Interviewer: What is the target, and where does the binder sit?

Designer: It's a PAS domain-containing protein from Alphaproteobacteria. An 86-residue minibinder sits on a site formed by helices, strands and loops. Every structure and outcome here is computed, with no experimental confirmation.

Interviewer: The target sequence is: MAMQHNPHSLDGGIDYTVVEVNEPAHPYSRRLLAYWRERLRADGPMLRSDFNPLDLPQLMGGMFVVEPVDGGSDMRYRLVGSENERRLGRKFTGELFSQCYSQEMAAEQIAFHNRIMQSEKPAFLQGNFLGLDLEHVRYEAAYFPVRVDERDLQVIGGLYDMADGKAE

The starting binder is: MSEYKSYILSMAIDADEGKDPDVSPEKILEYLKEKYPDLNNLSLNLADESSKIVIRGDGDPDLVSVVQFLYNFYFDNVEDNVEYEE

Co-folded model of the target and the binder:
């Protein structure tokens, strides 16, 4: 399990430590995965137009939508659910990854999202944010490629607090 | 009735920017009313190309965020604004 941490590289950007896992653990990530799998097409991932957030209303606050910019040289948070913005204490909708992360972390996140879209397979991360008084919060992020048109993909994802999935 | 702040969420929607022809602003509003029966102050003022959704809330900011998420998910270039009455 690899962890990377550089809190001194934050110039107002988000920093984190994460590991990639093969299977989601959070119940909401599992619901998203099942939802996406049920809508797979013979030739690829589900269509963006077949994703209906009204089927998954409890998941909306943790959801986000990412679109590539400039052929995948950057990414934009097309839409971010309110729970994510509340937890991180800032607005992300409309912002570029280069605006949200340190330079090194932005490059990693861009490459990760391009990999997901190129492979057309979901991915899952577990970890912690660093700084912003969030180091004690473990989260799981789930990422699902969706097809917008013949050329373009996007990523629909969910970011969920692991404590909510194990609170009792 | 609980004490609350009044707010107005305004969203300008262009019907030509829809991502799913089977999902209209009216259908989204109908689902919201079914799913959240406590939302009795929701209104939709759609007229021509300058459609505007006006939501008057009674202190439930999570529902404002749900409405914003749904309409922005289905429509591109939604211009929205939340104003609080003081």
């Amino acid at each position: 399990m690899a962890m990377q941490h550089n809190p001194h590289s934050l110039d107002g950007g988000i920093d984190y430590t994460v590991v990639e896992v093969n299977e989601p653990a959070h119940p909401y990530s599992r619901r998203l995965l099942a939802y996406w799998r049920e809508r797979l097409r013979a030739d690829g991932p589900m269509l963006r137009s077949d994703f209906n957030p009204l089927d998954l209303p409890q998941l909306m606050g943790g959801m986000f939508v990412v679109e590539p910019v400039d052929g995948g040289s950057d990414m934009r948070y097309r839409l971010v659910g309110s729970e994510n913005e509340r937890r991180l204490g800032r607005k992300f909708t409309g912002e570029l990854f280069s605006q949200c992360y340190s330079q090194e972390m932005a490059a990693e996140q861009i490459a990760f999202h391009n990999r997901i879209m190129q492979s057309e397979k979901p991915a899952f991360l577990q970890g912690n944010f660093l700084g912003l008084d969030l180091e004690h919060v473990r989260y799981e992020a789930a990422y699902f490629p969706v097809r917008v048109d013949e050329r373009d993909l996007q990523v629909i994802g969910g970011l969920y607090d692991m404590a909510d999935g194990k609170a009792e | 009735m609980s004490e609350y702040k009044s707010y107005i969420l305004s969203m300008a929607i262009d019907a030509d920017e829809g991502k799913d022809p089977d999902v209209s602003p009216e259908k989204i509003l109908e689902y919201l009313k079914e799913k959240y029966p406590d939302l009795n102050n929701l209104s939709l003022n759609l007229a021509d190309e300058s459609s505007k959704i006006v939501i008057r809330g009674d202190g439930d900011p999570d529902l404002v965020s749900v409405v914003q998420f749904l309409y922005n998910f289905y429509f591109d270039n939604v211009e929205d604004n939340v104003e609080y009455e003081e």

Each step mutates the working design, the best so far. I'm tempted to drop the first, K19W with F73V. Would I miss a better binder?

Designer: No, predicted binding declines sharply. Binder Lys19, in a loop, sits near the like charges of target Arg48 and Arg78. Binder Phe73, in helix 3, contacts target Arg48, Phe51, Pro53, Val65, Leu79 and Ile156. Valine probably underfills that largely hydrophobic pocket, though Trp19 could share the blame.

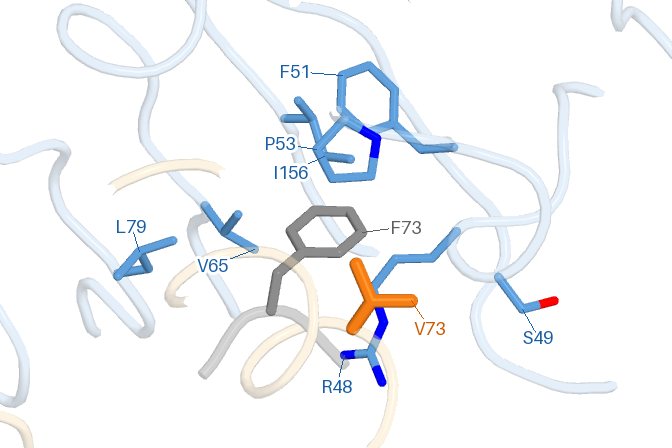
F73V near target Phe51, Pro53 and Ile156, with the old side chain gray, the new orange and target residues blue. Each close-up shows one of several predicted models, with close polar atoms joined by dashes; some don't hold up in repeat predictions, and the text doesn't count them.

Interviewer: Does F73W with D76E bring stronger binding?

Designer: No, it's predicted to roughly match the working design. Tryptophan keeps the pocket contacts and adds target Met63, while glutamate preserves binder Asp76's salt bridge from a loop to target Arg78. Both retain the original chemistry.

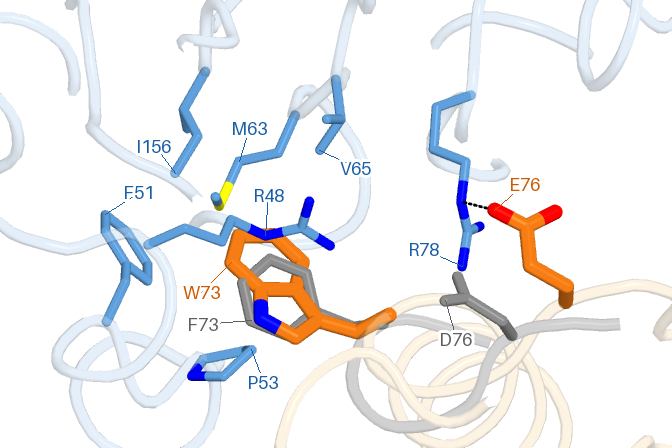
F73W and D76E with target Phe51, Met63 and Arg78.

Interviewer: Should S65I with F69L be avoided?

Designer: Yes, modelled binding drops steeply, with no reliable placement. In helix 3, binder Ser65 only grazes target Ser82, but Phe69 covers target Pro53, Met60, Met63, Leu79 and Gly81. Leucine may be too small for that span, though neither mutation is isolated.

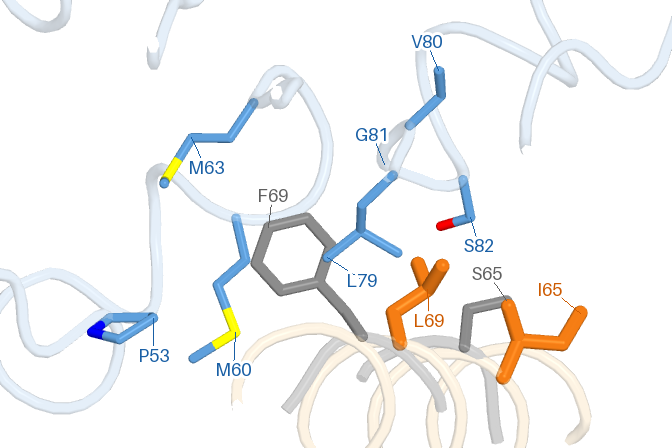
F69L and S65I overlaid on the earlier pose, near target Met60, Met63 and Ser82.

Interviewer: Judge L70E with F75V: does binding drop?

Designer: Yes, heavily, in the prediction. Binder Leu70, in helix 3, rests on target Pro53 and Leu54, a greasy surface unlikely to suit a charge. The binder's loop residue Phe75 hydrogen-bonds to target Arg78 through its backbone, so valine's effect is unclear.

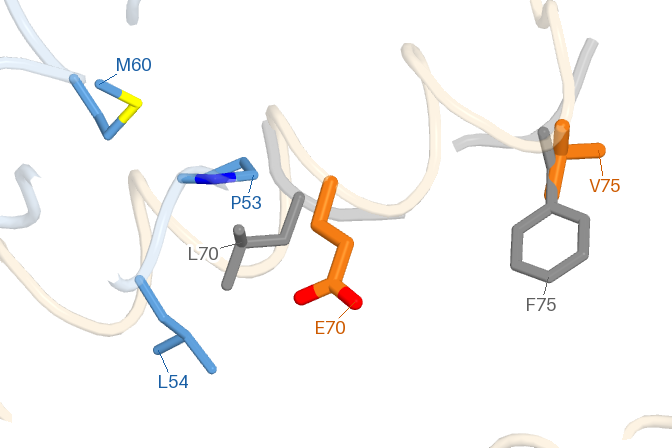
L70E and F75V with target Pro53, Leu54 and Met60.

Interviewer: Would skipping L70A mean missing a better binder?

Designer: No, expected binding falls a long way and the pose becomes uncertain. Alanine is nonpolar but tiny, suggesting this position needs enough bulk to reach the target around Leu54.

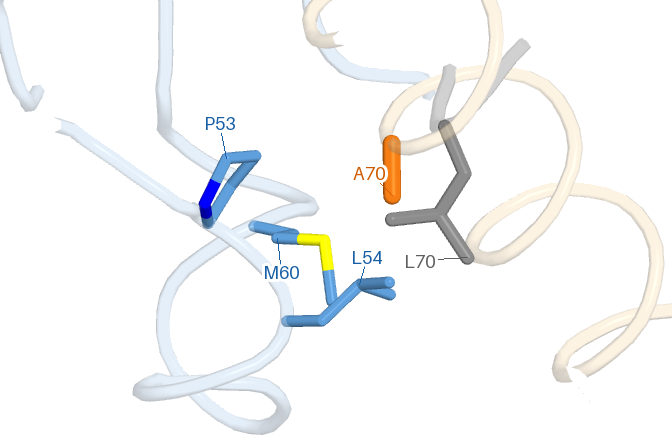
L70A beside target Pro53, Leu54 and Met60.

Interviewer: Does Y74H with F75V strengthen binding?

Designer: No, predicted binding weakens greatly. Binder Tyr74, in helix 3, lies against target Pro53, and histidine offers a smaller, more polar ring. But F75V has now appeared in two unsuccessful pairs, so it's a suspect too.

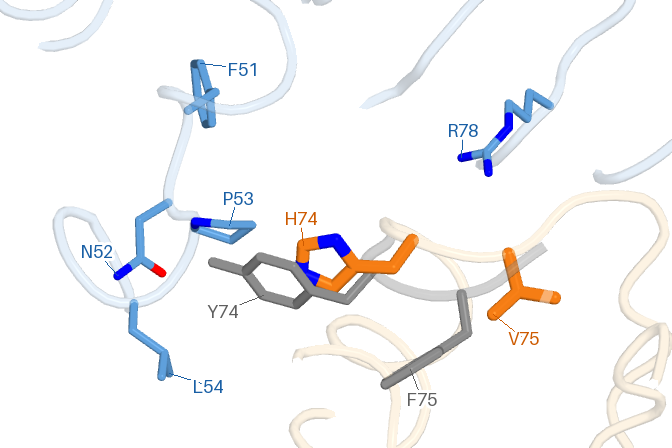
Y74H and F75V with target Asn52, Pro53 and Arg78.

Interviewer: Should we avoid L70H with D76S?

Designer: Yes, computed binding drops sharply. Histidine brings polarity to the spot facing target Pro53 and Leu54, and serine cannot form the salt bridge to target Arg78. I can't separate their effects.

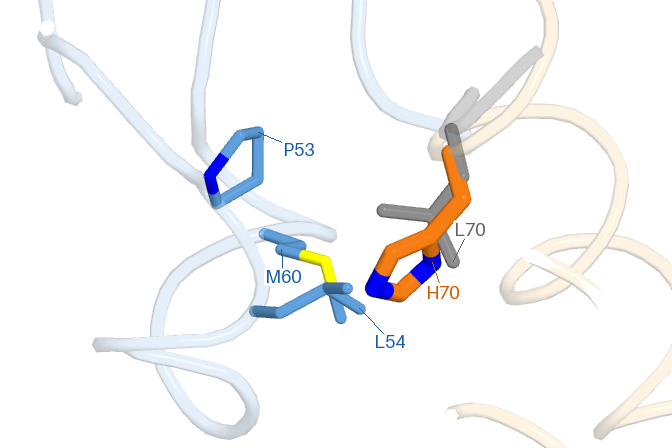
L70H near target Pro53, Leu54 and Met60.

Interviewer: And F69R: does binding drop?

Designer: Yes, it's predicted to drop, and no dependable pose emerges. Arginine puts a flexible, charged chain where a flat ring covered target Met60, Met63 and Leu79. That patch apparently prefers a hydrophobic partner.

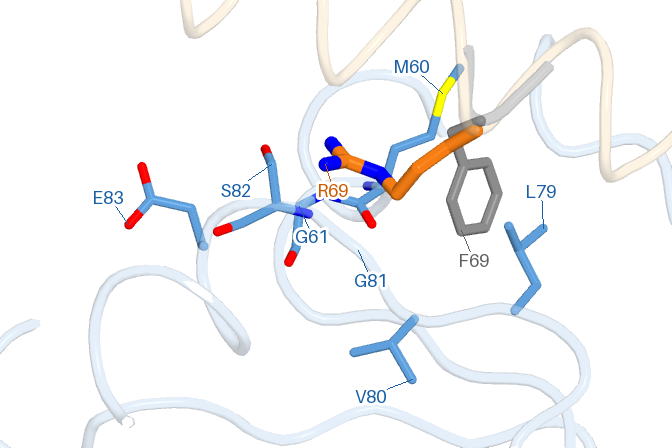
F69R overlaid on the earlier pose, near target Met60, Leu79 and Gly81.

Interviewer: I'm tempted to drop Y31L with D76K. Would I miss anything?

Designer: Yes, it's predicted to bind better, and becomes the working design. In helix 1, binder Leu31 only brushes target Leu54, where tyrosine packed, but binder Leu32 now packs there and Lys35 hydrogen-bonds to its backbone. Lys76 gives up the salt bridge, skimming target Glu67 and Arg78. Perhaps the smaller residue lets helix 1 settle, though either mutation could be responsible.

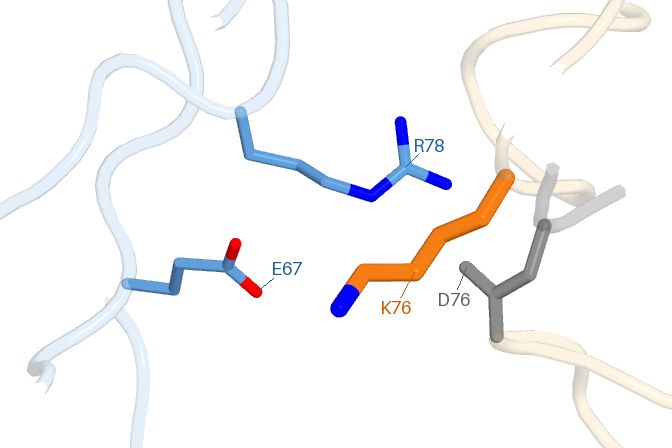
D76K with target Glu67 and Arg78.

Interviewer: Does L31M with F73M bind more strongly?

Designer: No, modelled binding weakens. Binder Met31 remains marginal against target Leu54. Met73 keeps only target Arg48 and Pro53, losing its backbone hydrogen bond, and the pose shifts. A flexible chain seems a poor substitute for the ring.

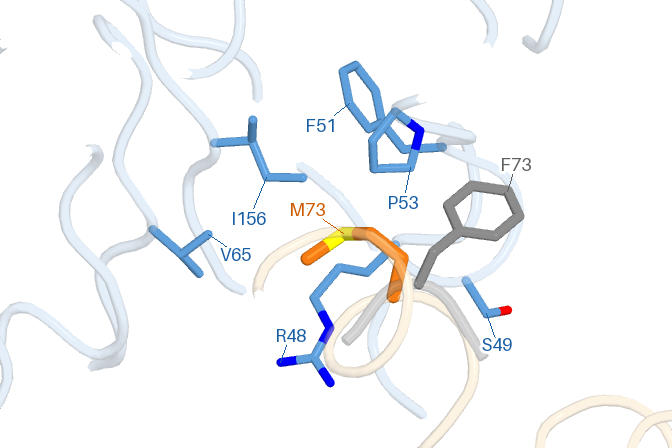
F73M near target Arg48, Phe51 and Pro53, with the old binder overlaid on the new pose.

Interviewer: Should V66K with N72L be avoided?

Designer: Not necessarily; it's predicted to be neutral, so the working design stays. In helix 3, Lys66 keeps valine's contact with target Met60 and adds Pro57. Leu72, like asparagine, touches target Leu79 and bonds to Arg78 through its backbone. Lost helix 1 packing may offset any gain.

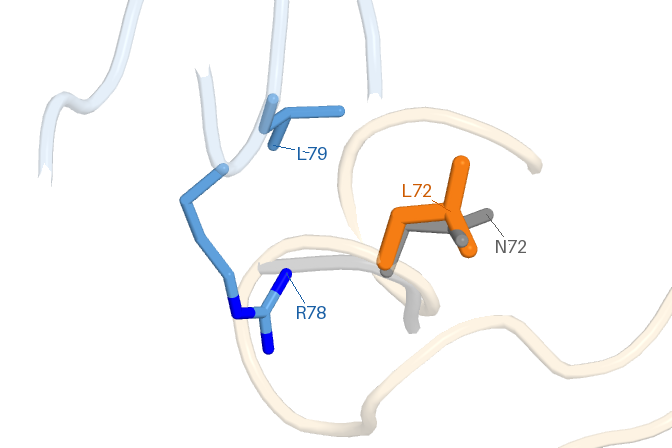
N72L beside target Arg78 and Leu79.

Interviewer: Judge Y36E with S65Y: does binding drop?

Designer: Yes, the prediction drops. Binder loop position 36 stays peripheral, and Tyr65 packs against target Ser82, which serine only grazed. Binder Lys35 gains a salt bridge to target Asp55 but loses its hold on Leu54 and Pro57, possibly a poor trade.

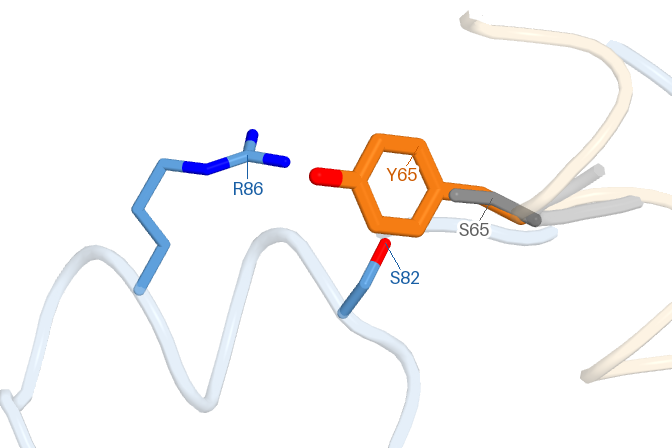
S65Y with target Ser82 and Arg86.

Interviewer: Would discarding V66F with K76N cost me a better binder?

Designer: No, expected binding declines. Binder Phe66 reaches target Leu54 and Pro57 as well as Met60, and Asn76 hydrogen-bonds to target Arg78. Yet binder Leu32, Phe69 and Tyr74 each lose a contact, so the extra bulk may disturb its neighbours.

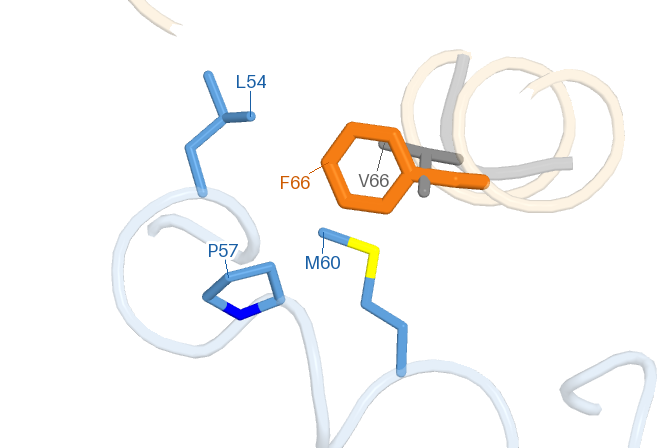
V66F against target Leu54, Pro57 and Met60.

Interviewer: Does F73Y with F75E bring stronger binding?

Designer: No, predicted binding is far weaker, without a trustworthy pose. Tyrosine might bury a hydroxyl in the target's hydrophobic pocket, while glutamate replaces the binder's loop ring with a charge. Either could hurt.

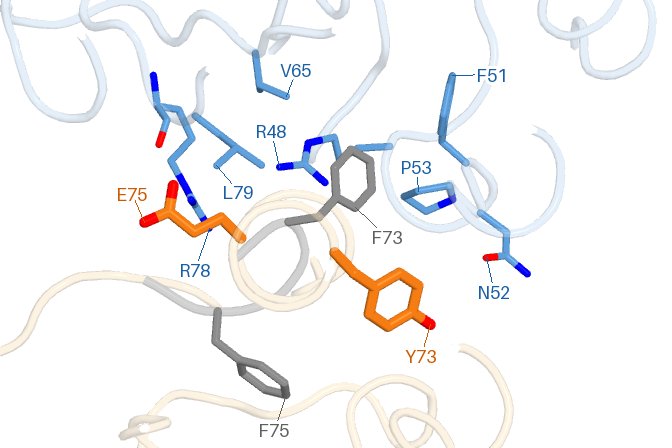
F73Y and F75E overlaid on the earlier pose, near target Phe51, Val65 and Arg78.

Interviewer: Should K19Y be avoided?

Designer: No, it boosts predicted binding and is carried forward. Binder Lys19 has no consistent contact by now, whereas tyrosine packs against target Arg48 and Val148 and hydrogen-bonds to Arg78. An uncharged ring with a hydroxyl plausibly suits those arginines. The backbone bond to Arg78 also passes from binder Asn72 to Lys76.

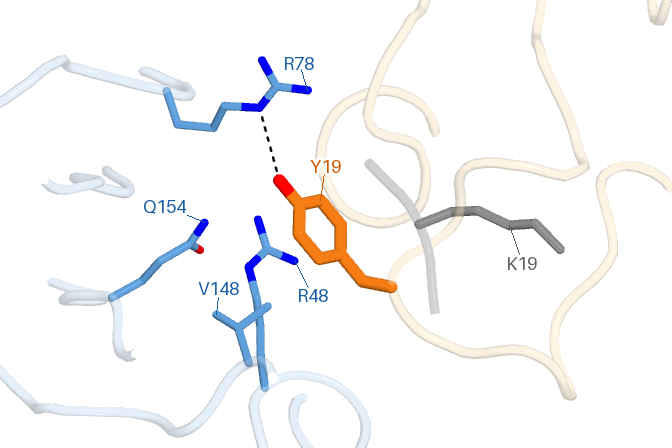
K19Y with target Arg48, Arg78 and Val148.

Interviewer: With S65Q and L70V, does binding drop?

Designer: No, it climbs in the prediction, and both join the working design. Binder Gln65 is long enough to pack against target Ser82 and hydrogen-bond to it. Val70 keeps target Leu54 and trades Pro53 for Met60, apparently retaining the nonpolar bulk alanine lacked. Neither earns the credit alone.

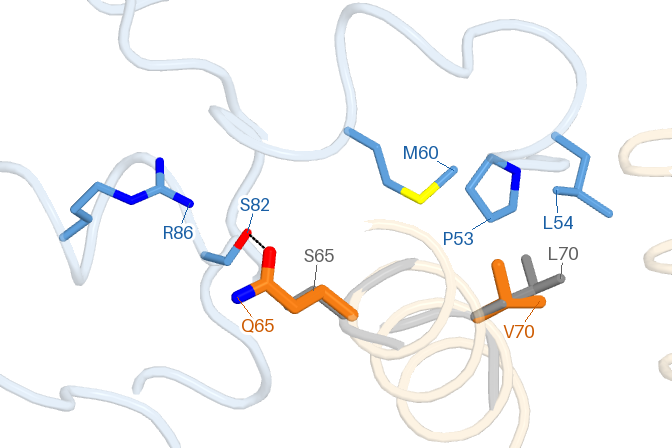
L70V and S65Q with target Leu54, Met60 and Ser82.

Interviewer: I'm tempted to drop F73N with K76Q. Would I miss a better binder?

Designer: No, computed binding declines steeply. Small, polar asparagine seems ill suited to the target's pocket. Binder Lys76 bonds to target Arg78 through its backbone, which glutamine could also do, so I mainly suspect position 73.

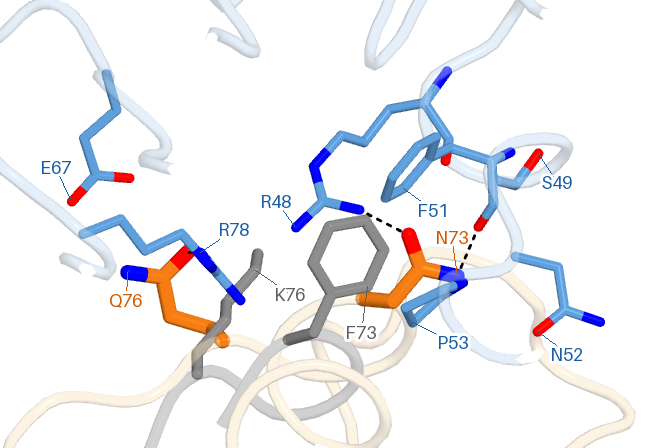
F73N and K76Q with target Phe51, Pro53 and Arg78.

Interviewer: Does Y74H alone strengthen binding?

Designer: No, it's predicted to be about equal, so tyrosine stays. Binder Tyr74 hydrogen-bonds to target Asn52 and rests on Pro53; histidine only brushes them, while binder Phe69 regains Pro53. That tolerance points toward F75V in the earlier pair, although the background differs.

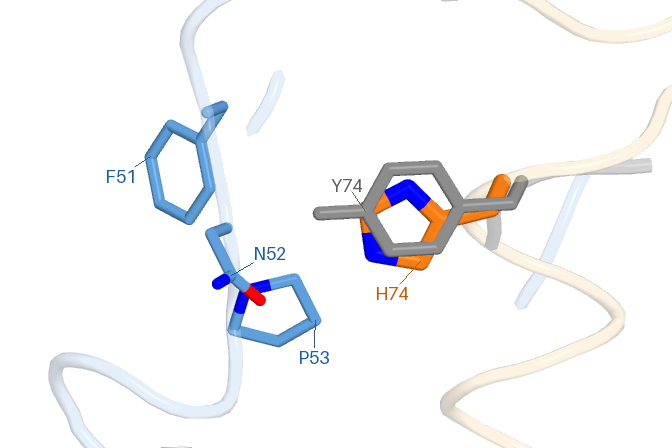
Y74H near target Phe51, Asn52 and Pro53.

Interviewer: Which design comes out best?

Designer: The one carrying K19Y, Y31L, S65Q, L70V and D76K, with a confidently modelled interface and far better predicted binding than the start: MSEYKSYILSMAIDADEGYDPDVSPEKILELLKEKYPDLNNLSLNLADESSKIVIRGDGDPDLVQVVQFVYNFYFKNVEDNVEYEE

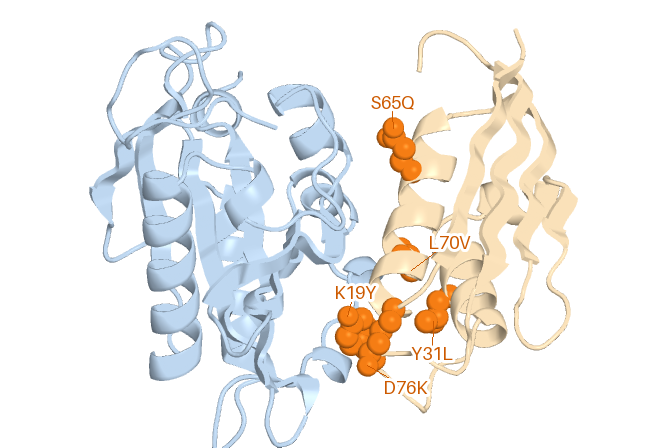
The final complex, target pale blue and binder pale orange, with side chains that differ from the start as orange spheres.

Interviewer: So what does this target want?

Designer: The predictions favor a hydrophobic core on the binder's helix 3: phenylalanine or possibly tryptophan at 73 for the target's Phe51 pocket, phenylalanine at 69 over target Met60 and Met63, and valine or leucine at 70 against target Leu54. Around it, they favor binder Tyr19 between target Arg48 and Arg78, and probably Gln65 by target Ser82 and helix 1 close to target Leu54. The salt bridge from binder position 76 looks dispensable.

They disfavor arginine at binder position 69 and alanine at 70. Evidence from paired mutations also argues, less firmly, against polar residues at 70, nonaromatic ones at 73, big rings at 65 or 66, and replacing Phe75.